The target is a phage tail protein from Hymenobacter. The site on it is a short helical stretch rich in small and hydrophobic side chains, flanked by loops that include the C-terminal tail.

Target sequence: MGGSPYVGEIQIFPFDFAPRGWAQCNGQLLPIAQNAALFSLLGTMYGGDGRTTFALPDMRGRVPVGSGTSPTSGSSYYVGLAGGREGATLSVNSLPAHNHGYQVSNATATSNAPNGTLAAVVPPSVDLNGAPVNILAYAPNPSGLAEDGRAIQPAGGSQPFSVLAPYQTLNFCIALQGVYPSRN

Starting binder, a 67-residue minibinder: SENEELHERFMEGLERMAKAESEEELDELFEELREMLDRFPASNPAVAYLKRNGRIIAAAMKEELAQ

Backbone model:
Amino acid sequence: MGGSPYVGEIQIFPFDFAPRGWAQCNGQLLPIAQNAALFSLLGTMYGGDGRTTFALPDMRGRVPVGSGTSPTSGSSYYVGLAGGREGATLSVNSLPAHNHGYQVSNATATSNAPNGTLAAVVPPSVDLNGAPVNILAYAPNPSGLAEDGRAIQPAGGSQPFSVLAPYQTLNFCIALQGVYPSRN
Amino acid sequence: SENEELHERFMEGLERMAKAESEEELDELFEELREMLDRFPASNPAVAYLKRNGRIIAAAMKEELAQ
């Protein structure tokens, strides 16, 4: 049953209310006059006008992140910073390099109707004397030319998707009263 | 330690100011807080920080009393 908490201490509780002397971390404004000790620790790093009000951290839908410079990315994570997102939408620039195969048939063509068919080997024909002649429709060398852009139908609807990991919500509360923490 | 004593006395000063019932009493209590802070070395960076916060807090309390 130890001593008092530190003023500004954050605790995680499994119940949905703040104990006496605590407040939920819901980003709410508090009056400076009634919360002077907490204000002297937080200032306006989470918001407020710094004259009559200041704000608490807002932990709703957020995970805590350690403060400092990330050794992996070099990003600065200063106390009070809020960031990240719950969802994402892909853009063309964020896709991996890829392509789509264009299928053809190695069968002799049997139709002049494009619906439901593939480009296929042109059937042999005859010249004016009845002698067979092949009609060649393919070549191995690319030219850098392309068919109309509508030849390949678009895919993807650019719908946002969640990037949330599996989570369990708990109640983050901050102590309004307690022992004042001192600097070294 | 010096910082533990400094912060403890600052808290005591804030608690007294929070109970003030008039602007005159608040002004007196704030002056006492400023004098207390002046007794600590100016080279201690916490002193300047607490002086600034104390002034802001006193102004907020004074505004509330004026209502």

The binder's first helix lies against the target's Ala36, Ala37 and tail, from Tyr180 to Arg183. Its third helix covers the target's Ile32 to Ser40 region and reaches Arg51. All structures and binding outcomes here are computed estimates, and none has been measured. Mutations are always in the binder, and each candidate is made from and compared with the template, the best design so far.

The first candidate has histidine in place of Met11, a first-helix residue resting on the target's Ala37 and Tyr180. Predicted affinity is higher, and this becomes the template. His11 gives up Ala37 but stays on Tyr180, while the binder's Phe10 gains a contact with the target's Ser40 and its Tyr49 loses one. A compact aromatic ring may suit the tyrosine better than a flexible chain does.

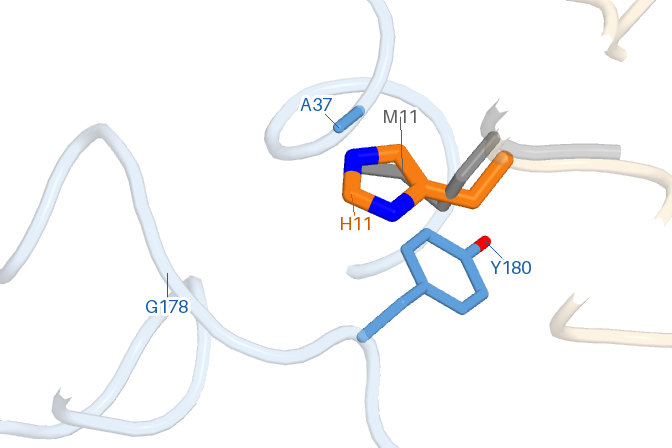
Histidine in place of Met11 near the target's Ala37 and Tyr180, with the old side chain gray, the new one orange and target residues blue. Throughout, dashed lines are the polar contacts of just the one model drawn; the discussion ignores those that don't recur across predictions.

One turn earlier, isoleucine goes in place of His7, which lies along the target's Tyr180, Ser182 and Arg183 and hydrogen-bonds to the Arg183 backbone. The result is a large predicted loss. Ile7 still meets Tyr180 and Ser182 but not Arg183, and the binder's Phe10 comes off Ser40. A hydrocarbon side chain cannot make the hydrogen bond, which probably helps hold the tail.

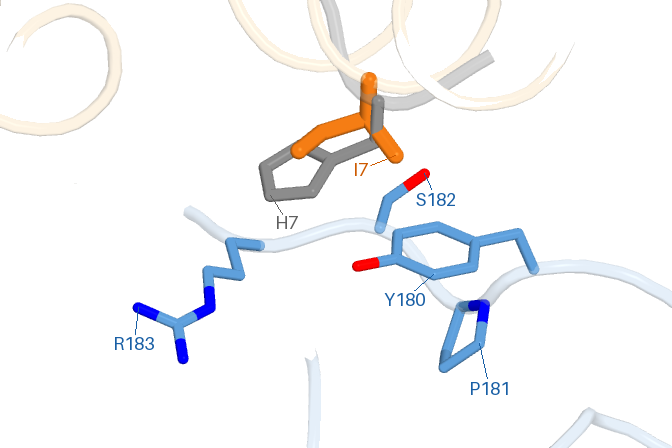
Isoleucine in place of His7, beside the target's Tyr180 to Arg183.

In the third helix, Met61 sits against the target's Ala33. Phenylalanine in its place is predicted to be very harmful. No reliable bound arrangement emerges, so there are no new contacts to read. A rigid ring may be too bulky where methionine can bend around the alanine.

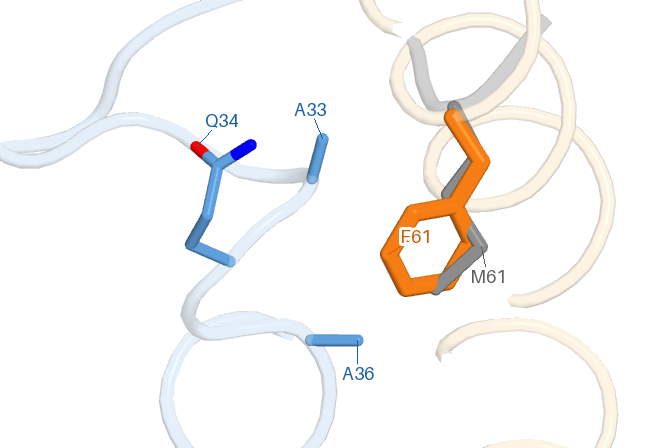
Phenylalanine in place of Met61, overlaid on the template's pose near the target's Ala33, Gln34 and Ala36.

Next comes lysine in place of Leu14, the first-helix residue covering the target's Ala36. Predicted affinity is much lower, and the model cannot place the binder with confidence. An alanine methyl offers nothing to offset a charge, so the likely cost is that of putting lysine into a nonpolar contact.

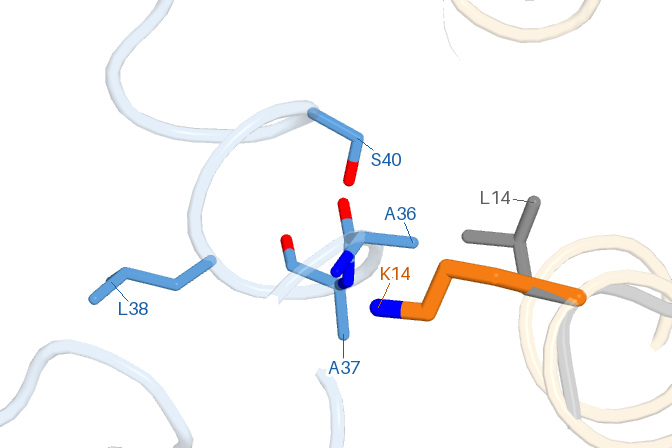
Lysine in place of Leu14, overlaid on the template's pose by the target's Ala36, Ala37 and Ser40.

Another candidate combines glutamine in place of Glu4, which only grazes the target's Ser182, with alanine in place of Leu14, over Ala36. It is far inferior by the score, and its position on the target is uncertain. Shortening the leucine plausibly leaves a gap, though the two mutations cannot be separated here.

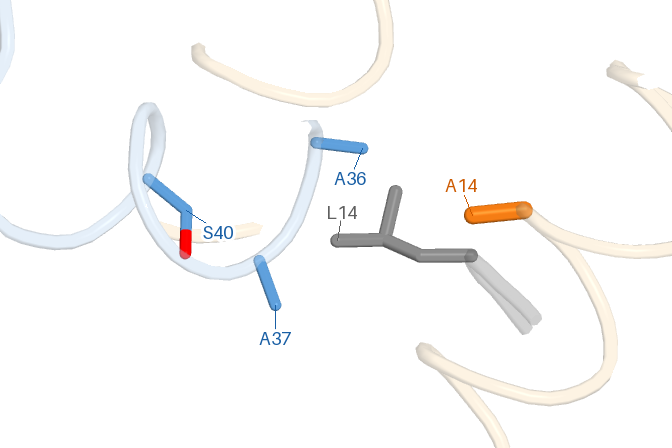
Alanine in place of Leu14, with the target's Ala36, Ala37 and Ser40.

Near the start of the third helix, phenylalanine goes in place of Ala46, which scarcely reaches the target's Arg183. The predicted effect is positive, and the template now carries His11 and Phe46. The ring lies against the target's Arg183 and Asn184, and aromatic faces generally pair well with flat guanidinium and amide groups. That added surface seems to outweigh the loss of hydrogen bonds from the binder's Asn3 and Asn53 to the backbones of Arg183 and Ser40, respectively.

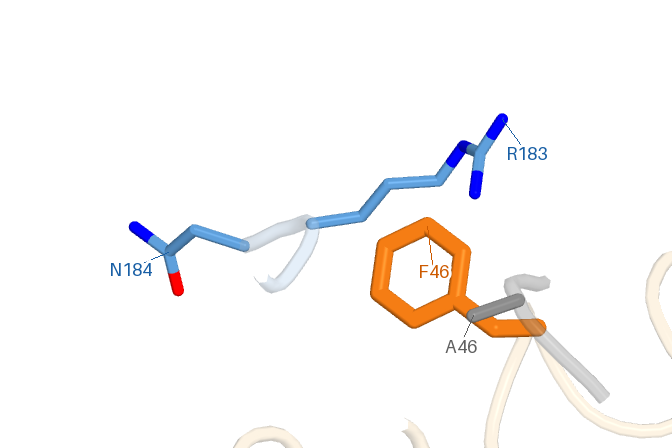
Phenylalanine in place of Ala46, next to the target's Arg183 and Asn184.

Farther along that helix, leucine in place of Ile56 is paired with alanine in place of Glu64. The isoleucine leans on the target's Phe39, while the glutamate contacts Ala33 and hydrogen-bonds to Gln34. Together they bring a large predicted loss. No dependable complex is modelled, and this candidate alone cannot tell us which change matters.

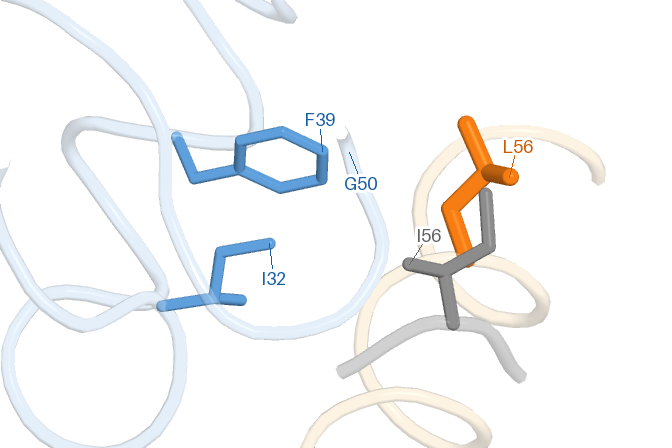
Leucine in place of Ile56, near the target's Ile32, Phe39 and Gly50.

Back in the first helix, Ala18 has no consistent contact with the target. Glutamate in its place is predicted to be harmless but no improvement, so the template stays. Glu18 reaches the target's Ala36 and hydrogen-bonds to its backbone. The price of drawing a carboxylate out of water may cancel what the bond provides.

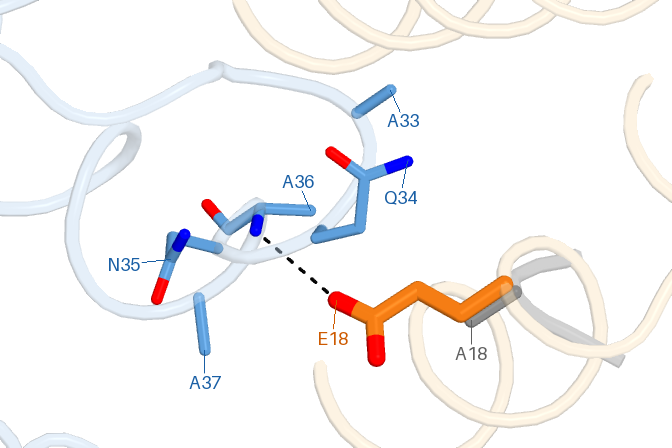
Glutamate in place of Ala18, alongside the target's Ala33 to Ala37.

Leucine in place of Ile56, the partner of the target's Phe39, is now tried alone. Predicted affinity is far lower. Leu56 makes no lasting contact with the target, although it is just as hydrophobic as isoleucine, so the position of the branch appears to matter. This mutation could be enough to explain the earlier result with Ala64.

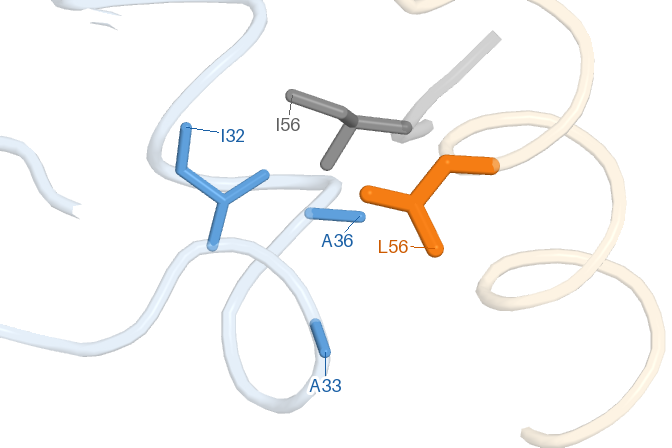
Leucine in place of Ile56, with the old binder overlaid on the new pose near the target's Ile32, Ala33 and Ala36.

The binder's Met36 lies in the second helix, out of regular contact with the target. With isoleucine in its place, the predicted effect is strongly negative. Ile36 is also away from the interface, so the contacts offer no explanation. A beta-branched residue might disturb the helix or the binder's core.

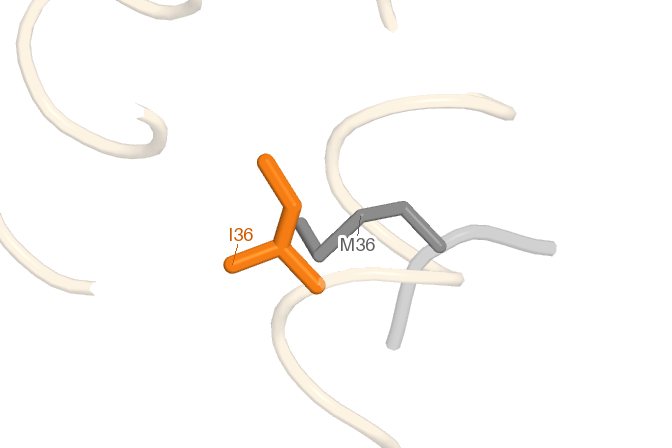
Isoleucine in place of the binder's Met36, with no target residue close enough to show.

The following candidate has aspartate in place of Asn44, a loop residue just ahead of the third helix that does not normally touch the target. This is predicted to be very harmful. Asp44 only brushes the target's Arg183, while the binder's His7 and Tyr49 lose interactions with that arginine and Phe46 leaves Asn184. The binder's Tyr49, Asn53 and Ala60 gain contacts with Ser40, Phe39 and Ala33, respectively, apparently too little to compensate. The new charge may unsettle the arrangement around the tail.

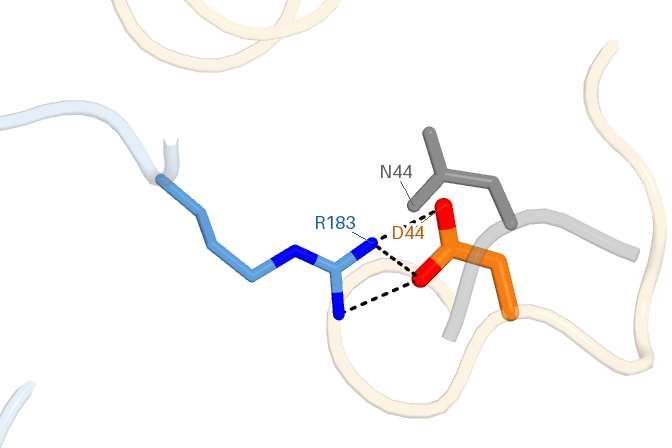
Aspartate in place of Asn44, with the old binder overlaid on the new pose near the target's Arg183.

Glutamate in place of the non-contacting Ala18 returns, accompanied by serine in place of Met61, which covers the target's Ala33. The pair is far inferior by the score. Glu18 again bonds to the Ala36 backbone, but Ser61 hardly reaches Ala33 and the binder shifts on the target. Since Glu18 alone made no real difference, suspicion falls on the serine, which is probably too small and polar here.

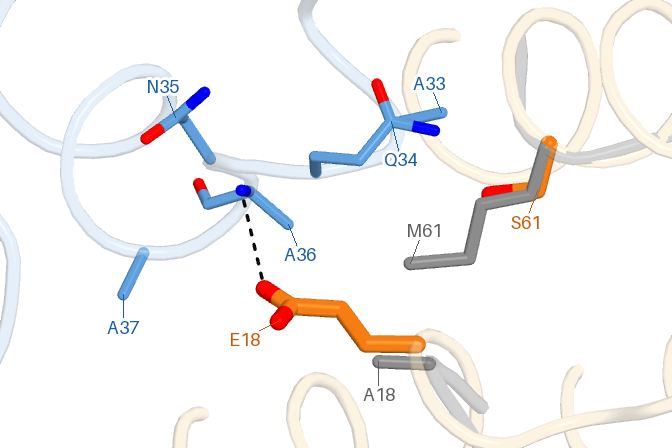
Glutamate in place of Ala18 and serine in place of Met61, along the target's Ala33 to Ala37.

Proline is then put in place of Ile57, which sits in the middle of the third helix against the target's Ala36 and Phe39. A large predicted loss follows, with no trustworthy placement of the binder. Proline removes hydrophobic bulk and interrupts helical hydrogen bonding, and either could be responsible.

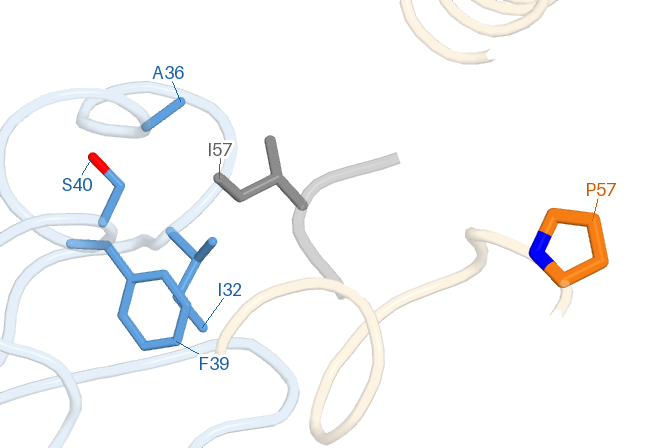
Proline in place of Ile57, overlaid on the template's pose by the target's Ile32, Ala36, Phe39 and Ser40.

Aspartate in place of Asn3, which skims the target's Ser182 to Asn184, is combined with serine in place of Met61, over Ala33. Predicted affinity is much lower, and the binding geometry is left unresolved. This fits a need for methionine at 61, but the aspartate may contribute too.

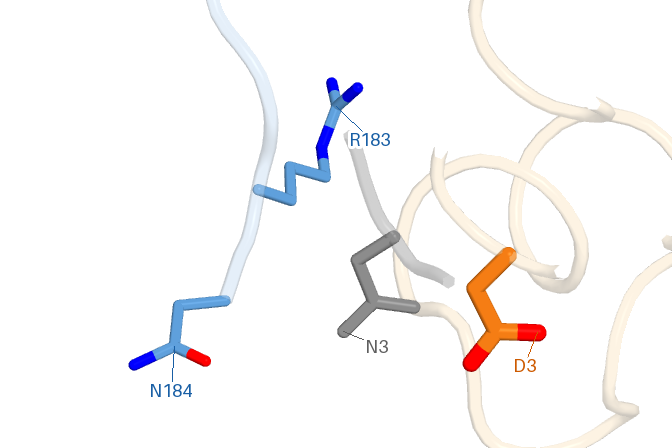
Aspartate in place of Asn3, overlaid on the template's pose near the target's Arg183 and Asn184.

Methionine goes in place of Glu64, the residue that contacts the target's Ala33 and hydrogen-bonds to Gln34. The predicted effect is strongly negative, and no convincing complex is obtained. One possibility is that a long side chain fits poorly at this edge unless it can make a polar interaction.

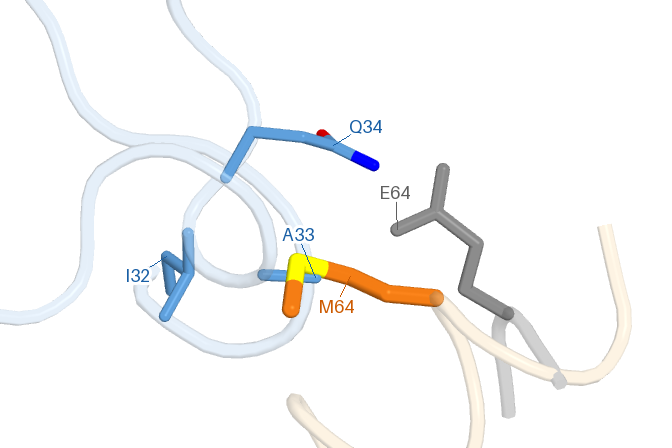
Methionine in place of Glu64, overlaid on the template's pose beside the target's Ile32, Ala33 and Gln34.

The next candidate joins glutamate in place of Ala18, which stands clear of the target, with alanine in place of Glu64, the partner of Ala33 and Gln34. The combination is predicted to be helpful, and both mutations enter the template. Glu18 lies against the target's Ala36 and bonds to its backbone, while Ala64 makes only glancing contact with Ala33 and Gln34. The bond to Gln34 is therefore dispensable in this setting, so its loss is unlikely to be the whole story for Met64. A small residue may let the binder settle with Glu18 nearby, but Ala64 is never tested alone, and the gain belongs to the pair.

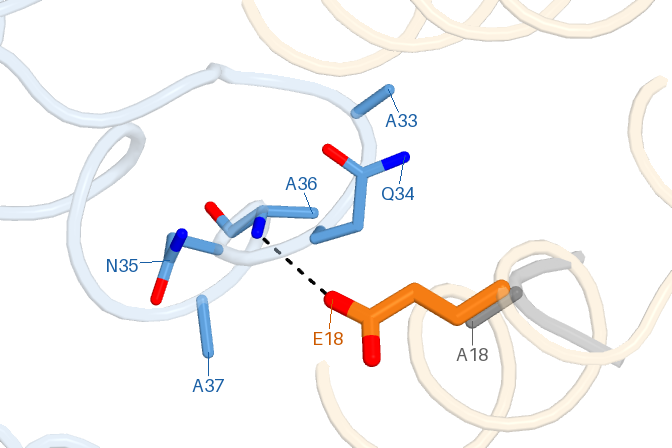
Glutamate in place of Ala18, facing the target's Ala33 to Ala37.

On this template, aspartate is tried by itself in place of Asn3, at the fringe of the target's Ser182, Arg183 and Asn184. Predicted affinity is lower. Asp3 keeps the same faint contacts, while the binder's Glu18 loses its packing against Ala36. The local contacts do not explain this, and proximity to an arginine is evidently no guarantee that an acid will help.

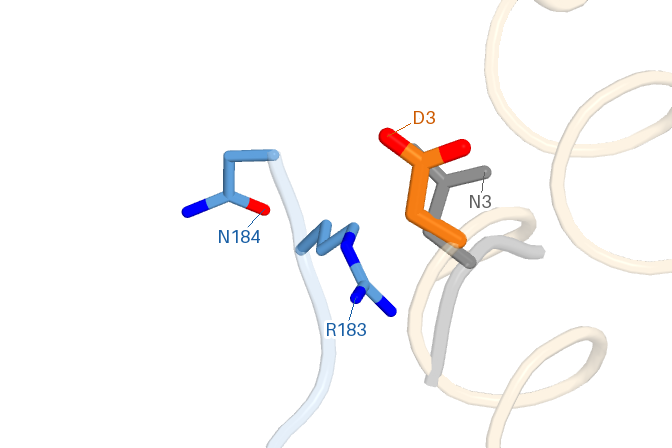
Aspartate in place of Asn3, close to the target's Arg183 and Asn184.

The best design overall carries His11, Glu18, Phe46 and Ala64. It is far superior to the starting binder by the score, and its interface is predicted with confidence.

Final sequence: SENEELHERFHEGLERMEKAESEEELDELFEELREMLDRFPASNPFVAYLKRNGRIIAAAMKEALAQ

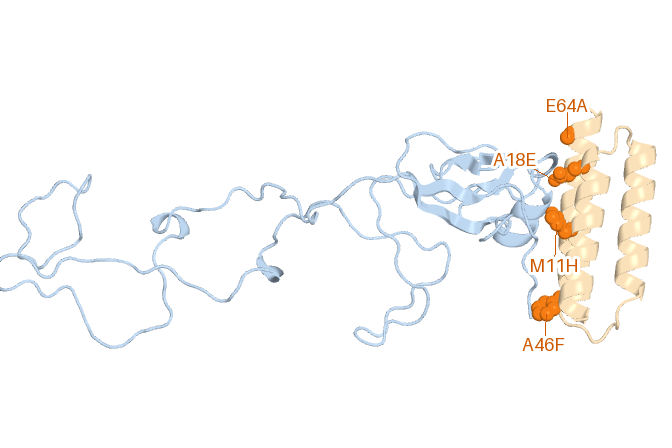
The final complex, with the target pale blue, the binder pale orange and the side chains that differ from the start as orange spheres.

The predictions favor a binder that covers the target's helical patch with well-fitted nonpolar side chains: Leu14 on Ala36, Ile56 on Phe39, Ile57 on Ala36 and Phe39, and Met61 on Ala33. At the target's tail they favor rings, with His7 bonding to the Arg183 backbone, His11 on Tyr180, and Phe46 on Arg183 and Asn184. At the edge of the patch, they prefer Glu18 reaching the target's Ala36 backbone together with a small residue at binder position 64.

Other modelled contacts are never varied, so their importance is untested. These are the binder's Phe10 on Ser40 and Tyr180, Tyr49 bonding to Ser40 and Arg183, Asn53 on Ser40, Ala60 on Ile32, and the salt bridge from Glu63 to Arg51.

In the binder, the predictions argue against lysine at 14, proline at 57, leucine at 56, phenylalanine or probably serine at 61, and methionine at 64. They also disfavor isoleucine at 7, aspartate at 3 or 44 despite the target's nearby arginine, and isoleucine at 36, even though that position lies away from the interface.